Designing a minibinder against HisH

An exposed tryptophan, set on a strand beside a tyrosine and several basic side chains, marks this site on bacterial HisH, a subunit of imidazole glycerol phosphate synthase.

Target sequence: MIAILDFGMGNIQSIRNMFKKAGIESIITSNIDEIKAADKYLLPGVGSFDYGMINLKKSSFFKTLKEEVLENKKPILGICLGMQLLTNSSEEGVEKGLGWIDAKTIKFNLEDKSLAVPHMGWNKVNPVNQNSIFKNLEENRFYFVHSYHVVCNNEENILGTSFYGNEFTCSINKENIYGVQFHPEKSHKFGMQLLKNFGEM

Starting 86-residue minibinder: DQEELMEKLEIIIEEYEGIVDAFYTAKEKGLLTNPEMSEEMYKMLNDLMNYIYNLMDSGKPTEEEIKEAIRRLREVLEKFIELVSQ

Structure prediction before any mutation:
Amino acid sequence: MIAILDFGMGNIQSIRNMFKKAGIESIITSNIDEIKAADKYLLPGVGSFDYGMINLKKSSFFKTLKEEVLENKKPILGICLGMQLLTNSSEEGVEKGLGWIDAKTIKFNLEDKSLAVPHMGWNKVNPVNQNSIFKNLEENRFYFVHSYHVVCNNEENILGTSFYGNEFTCSINKENIYGVQFHPEKSHKFGMQLLKNFGEM
Amino acid sequence: DQEELMEKLEIIIEEYEGIVDAFYTAKEKGLLTNPEMSEEMYKMLNDLMNYIYNLMDSGKPTEEEIKEAIRRLREVLEKFIELVSQ
């Protein structure tokens, strides 16, 4: 059972629908007992970094989530804003991030000034290796919409890269903690396969 | 009812995804010979994607919103057919 964390930051129904299509059981919840009973977590989010961190820290389940992820090593996947919340900080705001992966989030500073920010559209992802979430995704297309991207302090935490003017990190991992910058829930069969890989791990 | 509207929305999303696959397949095969129309198609696909996934995220689309999604889906399909007929 995957718990899709509800802390007031939209896009959670599309994620639940994609899990349903993939045959993976999931619930949308903010209930502490349901979060303790879950096997894995989905950290969603759209909107500002600061608002996401404030809402997450205010939630009644935040302490429980930290215990389940950091102490009990239950898997978590952060999507888009959720990936960025896993890092130390963001140039988008002033709040401290979760710091679960030693990285920071910075705004695109592209050498090719003809490229628009935000990066918006379908793009290929290059996995560092074909590990658990990128299994069977040699050919892929994922949907991106973001103005900020993650930079890891440790190369071991880079799980995948993409290219938009420059190479950038679009997926991160440390032990049981995963992040993707793109939107699997908007990425058709490729997003469904990625979410299925996460659900089956 | 709301459950029926959500089922219609799921079907609309499936049809949209089919058009995206067709568009990128045509692009990969070099069948898109009109760059202005290709860019217009790309923008229409992005706009429709945002519309239908925002409805999915709400969990409560109205009948009017579903009708609008169907209308826009038809427009996208017609544009794609025109594009590949160049």

Binder helix 1 lay against target W122, R141 and H188, while helix 2 ran past target Y143 and K186 toward S14. All interfaces were modelled, and their effects on binding were predicted rather than measured. Below, residues belong to the binder unless assigned to the target.

1. D21Y/Y42V scored below the starting design. D21 had formed a salt bridge with target R141 and a hydrogen bond to target H188, while Y42 had touched target W122 and bonded to the target M120 backbone. The variant could not be placed reliably, so either loss may have mattered.

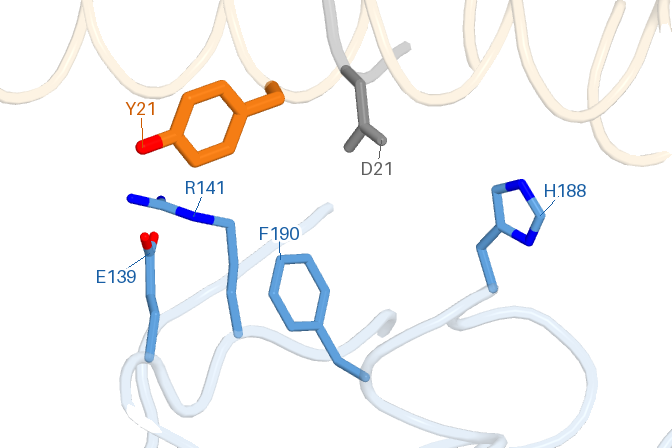
D21Y near target R141 and H188, with the old side chain gray, the new one orange and target residues blue. In every panel, a dashed line is a polar contact in that particular model; the discussion ignores those that don't recur across predictions.

2. E17L was disfavored by the calculation, leaving the starting design in place. E17 had rested against target H188 and hydrogen-bonded to it. Leucine cannot make that bond, a plausible cost, although no dependable pose emerged to confirm it.

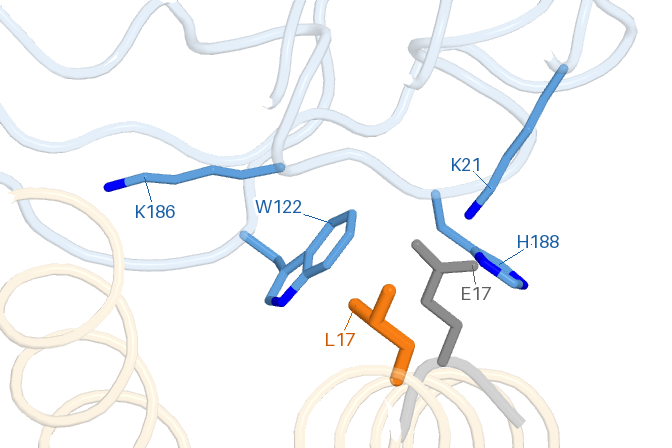
E17L beside target K21 and H188.

3. D21H/D57N also scored below the start, with an uncertain pose. It removed the charge that paired with target R141 and altered the group bonding to target S14. Asparagine keeps aspartate's shape but generally accepts hydrogen bonds less strongly, so either mutation could have hurt.

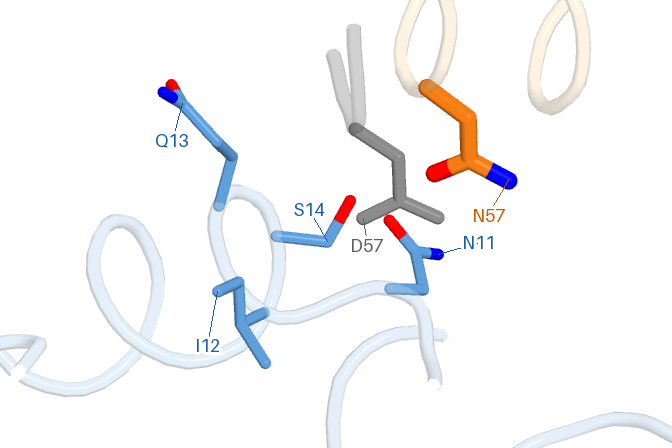
D57N beside target N11, Q13 and S14.

4. Y16F/Y53F scored above the start and became the best design so far. Y16 had only grazed target W122, and F16 made no lasting contact. F53 kept the packing against target S14 and K186, suggesting that the ring sufficed without its hydroxyl. Elsewhere, E17 gained a salt bridge to target K21, and D57 a hydrogen bond to the target Q13 backbone. Neither mutation was tested alone.

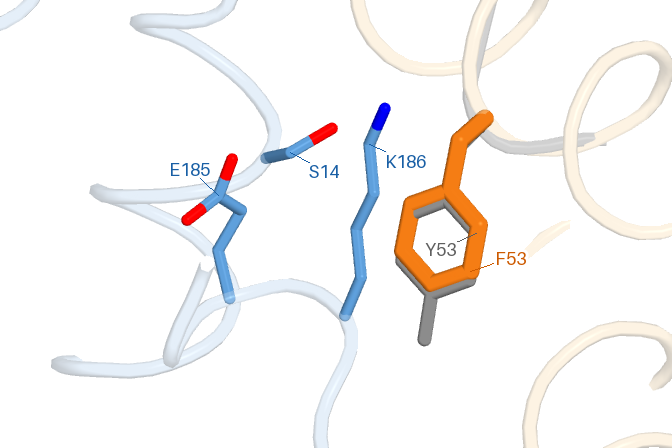
Y53F among target S14, E185 and K186.

5. E17Y/D57W scored far below variant 4 and gave no trustworthy pose. E17 had paired with target K21, and D57 had bonded to the backbone of target Q13 and S14. Aspartate suits the exposed backbone amides at the start of a helix, a role that bulky tryptophan probably could not fill, though the lost salt bridge may also have counted.

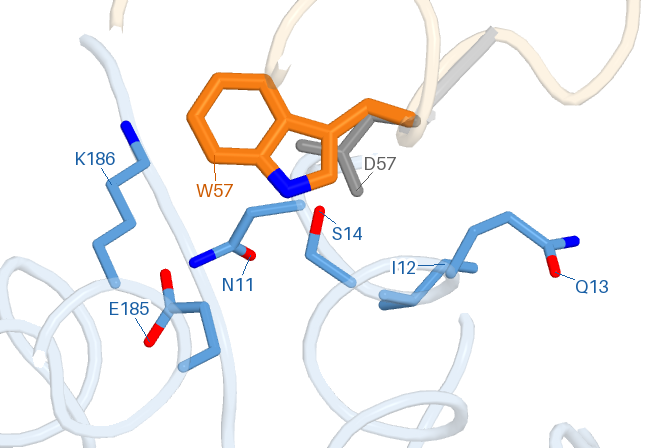
D57W near target N11, Q13 and S14, with the variant laid onto the earlier design's pose.

6. N46F/F53E was strongly disfavored relative to variant 4. It removed the amide that hydrogen-bonded to target Y143 and the ring that lay against target S14 and K186. Glutamate might in principle pair with that lysine, but the placement was too uncertain to show any new contacts.

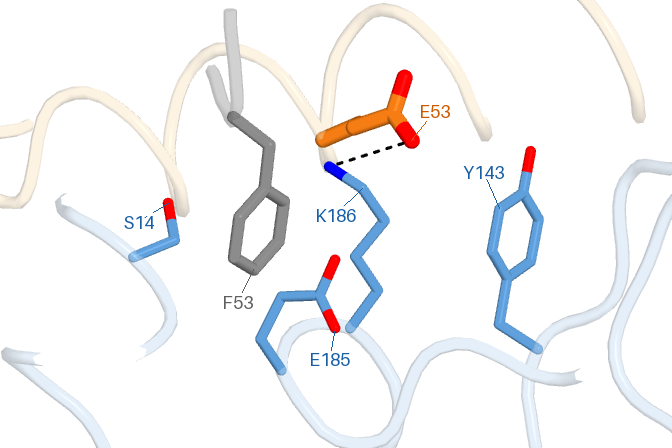
F53E near target S14, E185 and K186.

7. With D21Y/M56E, the design scored far below variant 4 and had no reliable pose. D21 had paired with target R141, and M56 had leaned on target S14 and N17. Losing a charge on one helix and adding one on the other may have disturbed both patches.

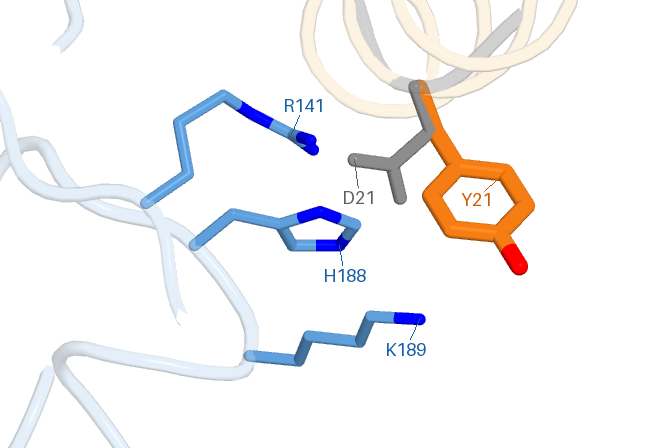
D21Y near target R141, H188 and K189, superimposed on the earlier design's pose.

8. E28K/N46F was heavily disfavored against variant 4. E28 had sat near the like charge of target E139, so lysine looked reasonable on paper. N46 had touched target W122 and bonded to target Y143. N46F had now appeared in two large setbacks, which cast suspicion on it, but it was never isolated and this pose too was unresolved.

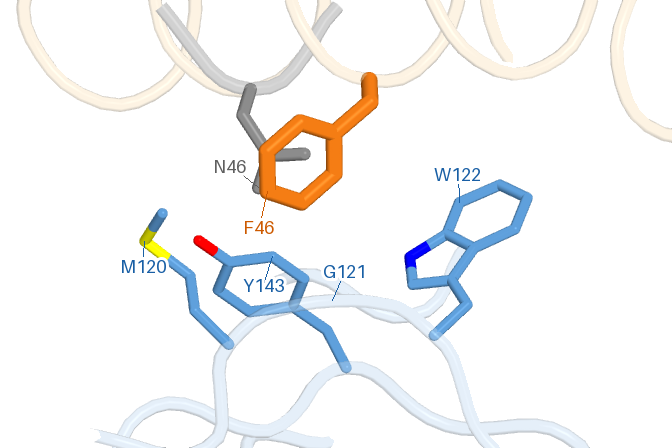
N46F among target M120, W122 and Y143.

9. M56E alone scored far below variant 4. Where methionine had packed against target S14 and N17, glutamate hydrogen-bonded to both. Despite some new packing elsewhere, E17 lost its salt bridge to target K21, Y42 its packing with target W122, and F53 its packing with target S14. In this background, the new bonds apparently did not repay those losses.

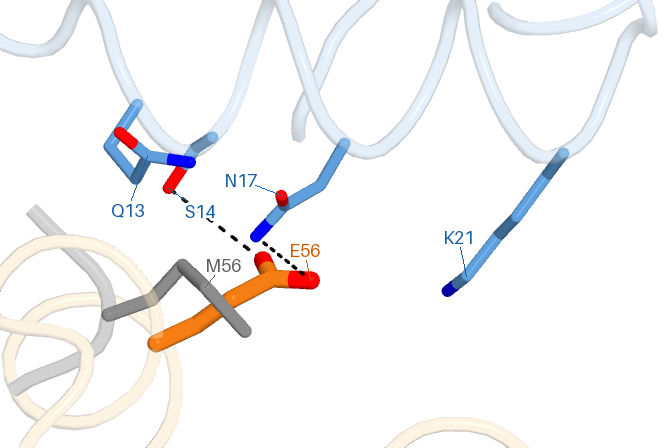
M56E beside target S14 and N17.

10. For M56S/D57L, the calculation strongly disfavored the variant against variant 4 and found no convincing pose. Serine offers less packing surface for target S14 and N17, and leucine's side chain cannot accept the hydrogen bonds that D57 took from the target backbone.

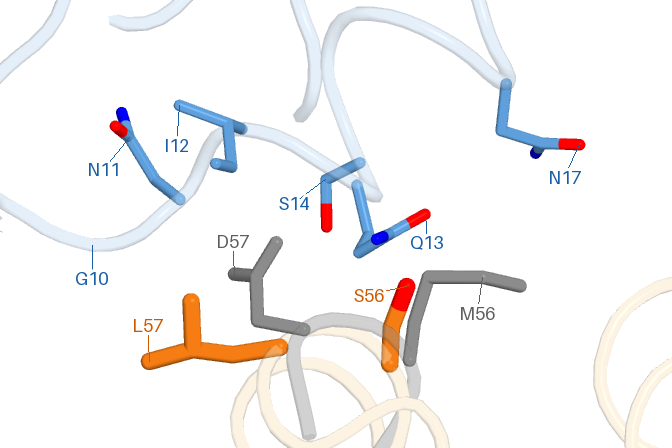
M56S/D57L near target Q13, S14 and N17, overlaid on the earlier design's pose.

11. M56S by itself scored below variant 4. Serine hydrogen-bonded to target S14 but gave up methionine's packing, and the contacts of E17 with target K21, F53 with target S14 and D57 with target Q13 disappeared. The drop was smaller than in variant 10, implying that D57L had added damage there.

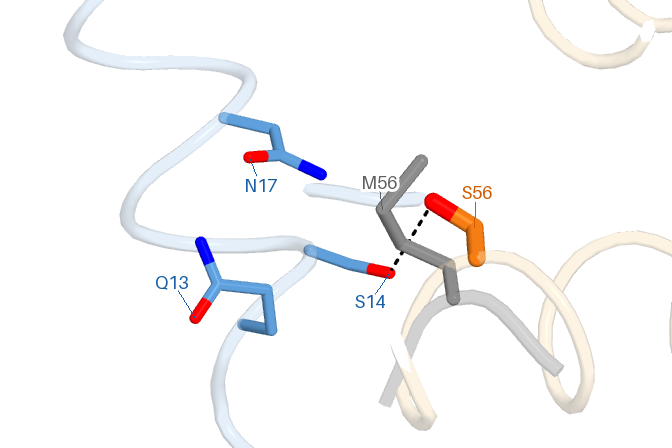
M56S beside target Q13, S14 and N17.

12. M49V was favored over variant 4 and was carried forward. Methionine had touched target W122, Y143 and K186, and valine kept the aromatic contacts. N50 gained a hydrogen bond to target Y143, and F53 reached target E185. The shorter hydrophobic side chain may have let its neighbors settle closer.

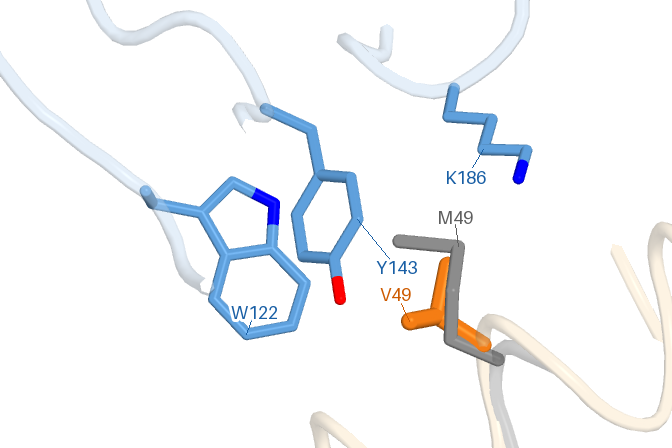
M49V among target W122, Y143 and K186.

13. Y42E/N50E scored above variant 12, becoming the best design so far. E42 gave up tyrosine's contacts with target M120 and W122. E50 kept the hydrogen bond to target Y143, packed against it and added a salt bridge to target K186. E28 also paired with target R141 and V49 touched target K186, while N46 lost its bond to target Y143. Better charge pairing was a likely reason for the gain, but the mutations were not separated.

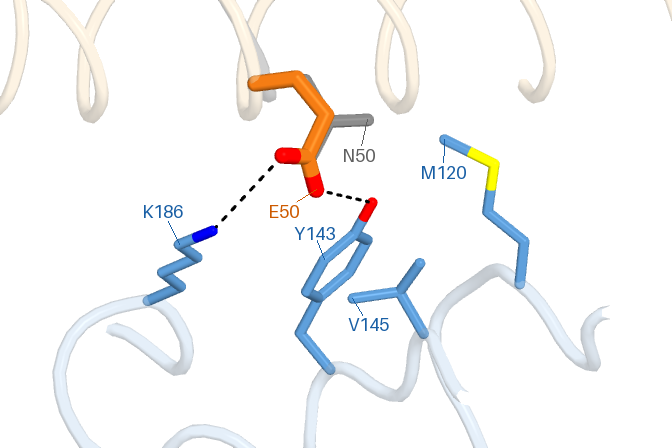
N50E beside target Y143 and K186.

14. E17R/D21F scored far below variant 13, with no credible placement. E17 had paired with target K21, and D21 with target R141 and K189, while both touched target H188. Replacing these acids with a positive charge and a nonpolar ring probably spoiled the match to this basic patch.

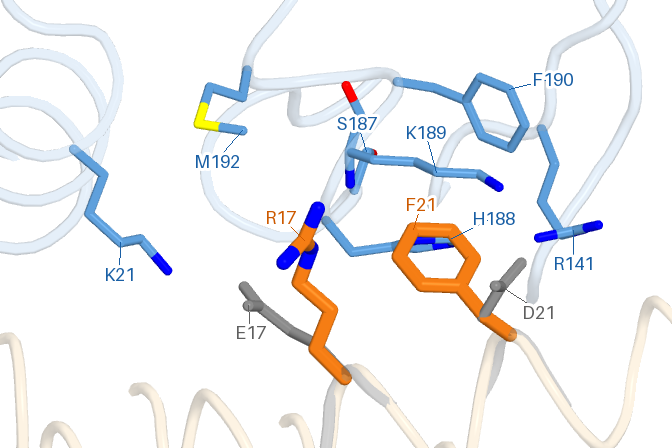
E17R/D21F near target K21, R141, H188 and K189, laid onto the earlier design's pose.

15. N54D/M56E scored about level with variant 13 and was not kept. Position 54 made no stable target contact before or after. E56 hydrogen-bonded to target S14 and N17 and packed against both, but E17 lost its salt bridge to target K21 and D21 its packing with target H188. The contacts did not fully explain the contrast with variant 9; either N54D or the intervening mutations may have cushioned M56E.

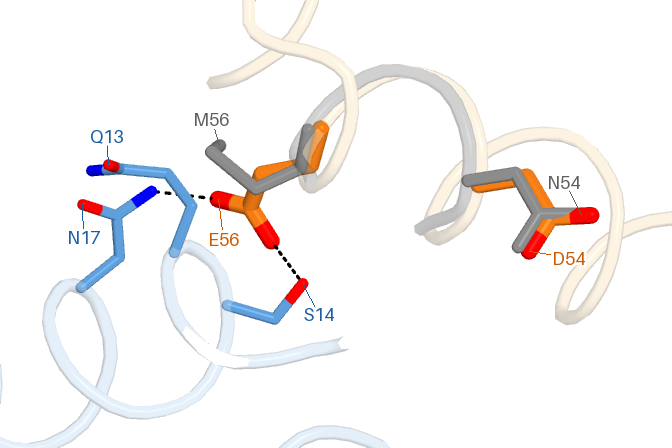
N54D/M56E near target Q13, S14 and N17.

Variant 13 was the best overall. It carried Y16F/Y42E/M49V/N50E/Y53F, scored far above the start and had a confidently predicted interface.

Final sequence: DQEELMEKLEIIIEEFEGIVDAFYTAKEKGLLTNPEMSEEMEKMLNDLVEYIFNLMDSGKPTEEEIKEAIRRLREVLEKFIELVSQ

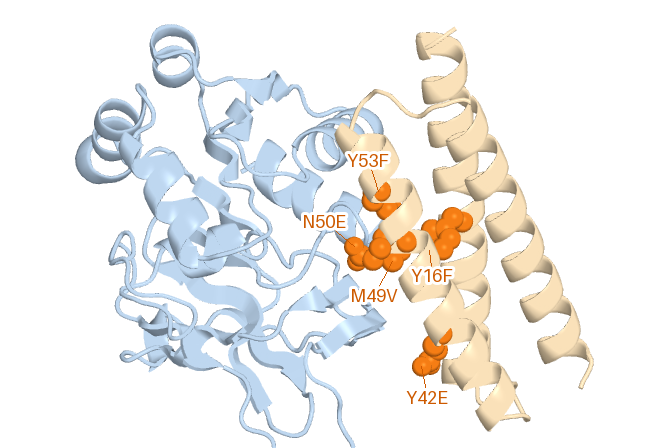
The final complex, with the target pale blue, the binder pale orange and side chains that differ from the start as orange spheres.

For this target, the predictions favored acidic side chains around a hydrophobic center. On helix 1, that meant E17, D21 and E28 facing target K21, R141 and K189, with V20 and Y24 covering target W122. On helix 2, it meant a compact hydrophobic residue at 49, glutamate at 50 for target Y143 and K186, an aromatic ring at 53, methionine at 56 and aspartate at 57 for the target backbone at Q13 and S14. Tyrosine at 42 was dispensable, at least alongside N50E.

The predictions disfavored variants that removed the acids at 17, 21 or 57 or put phenylalanine at 46, although among these only position 17 was tested alone. At 56, neither serine nor glutamate improved predicted binding despite adding hydrogen bonds, so a new bond needs to be weighed against the contacts lost across the whole interface.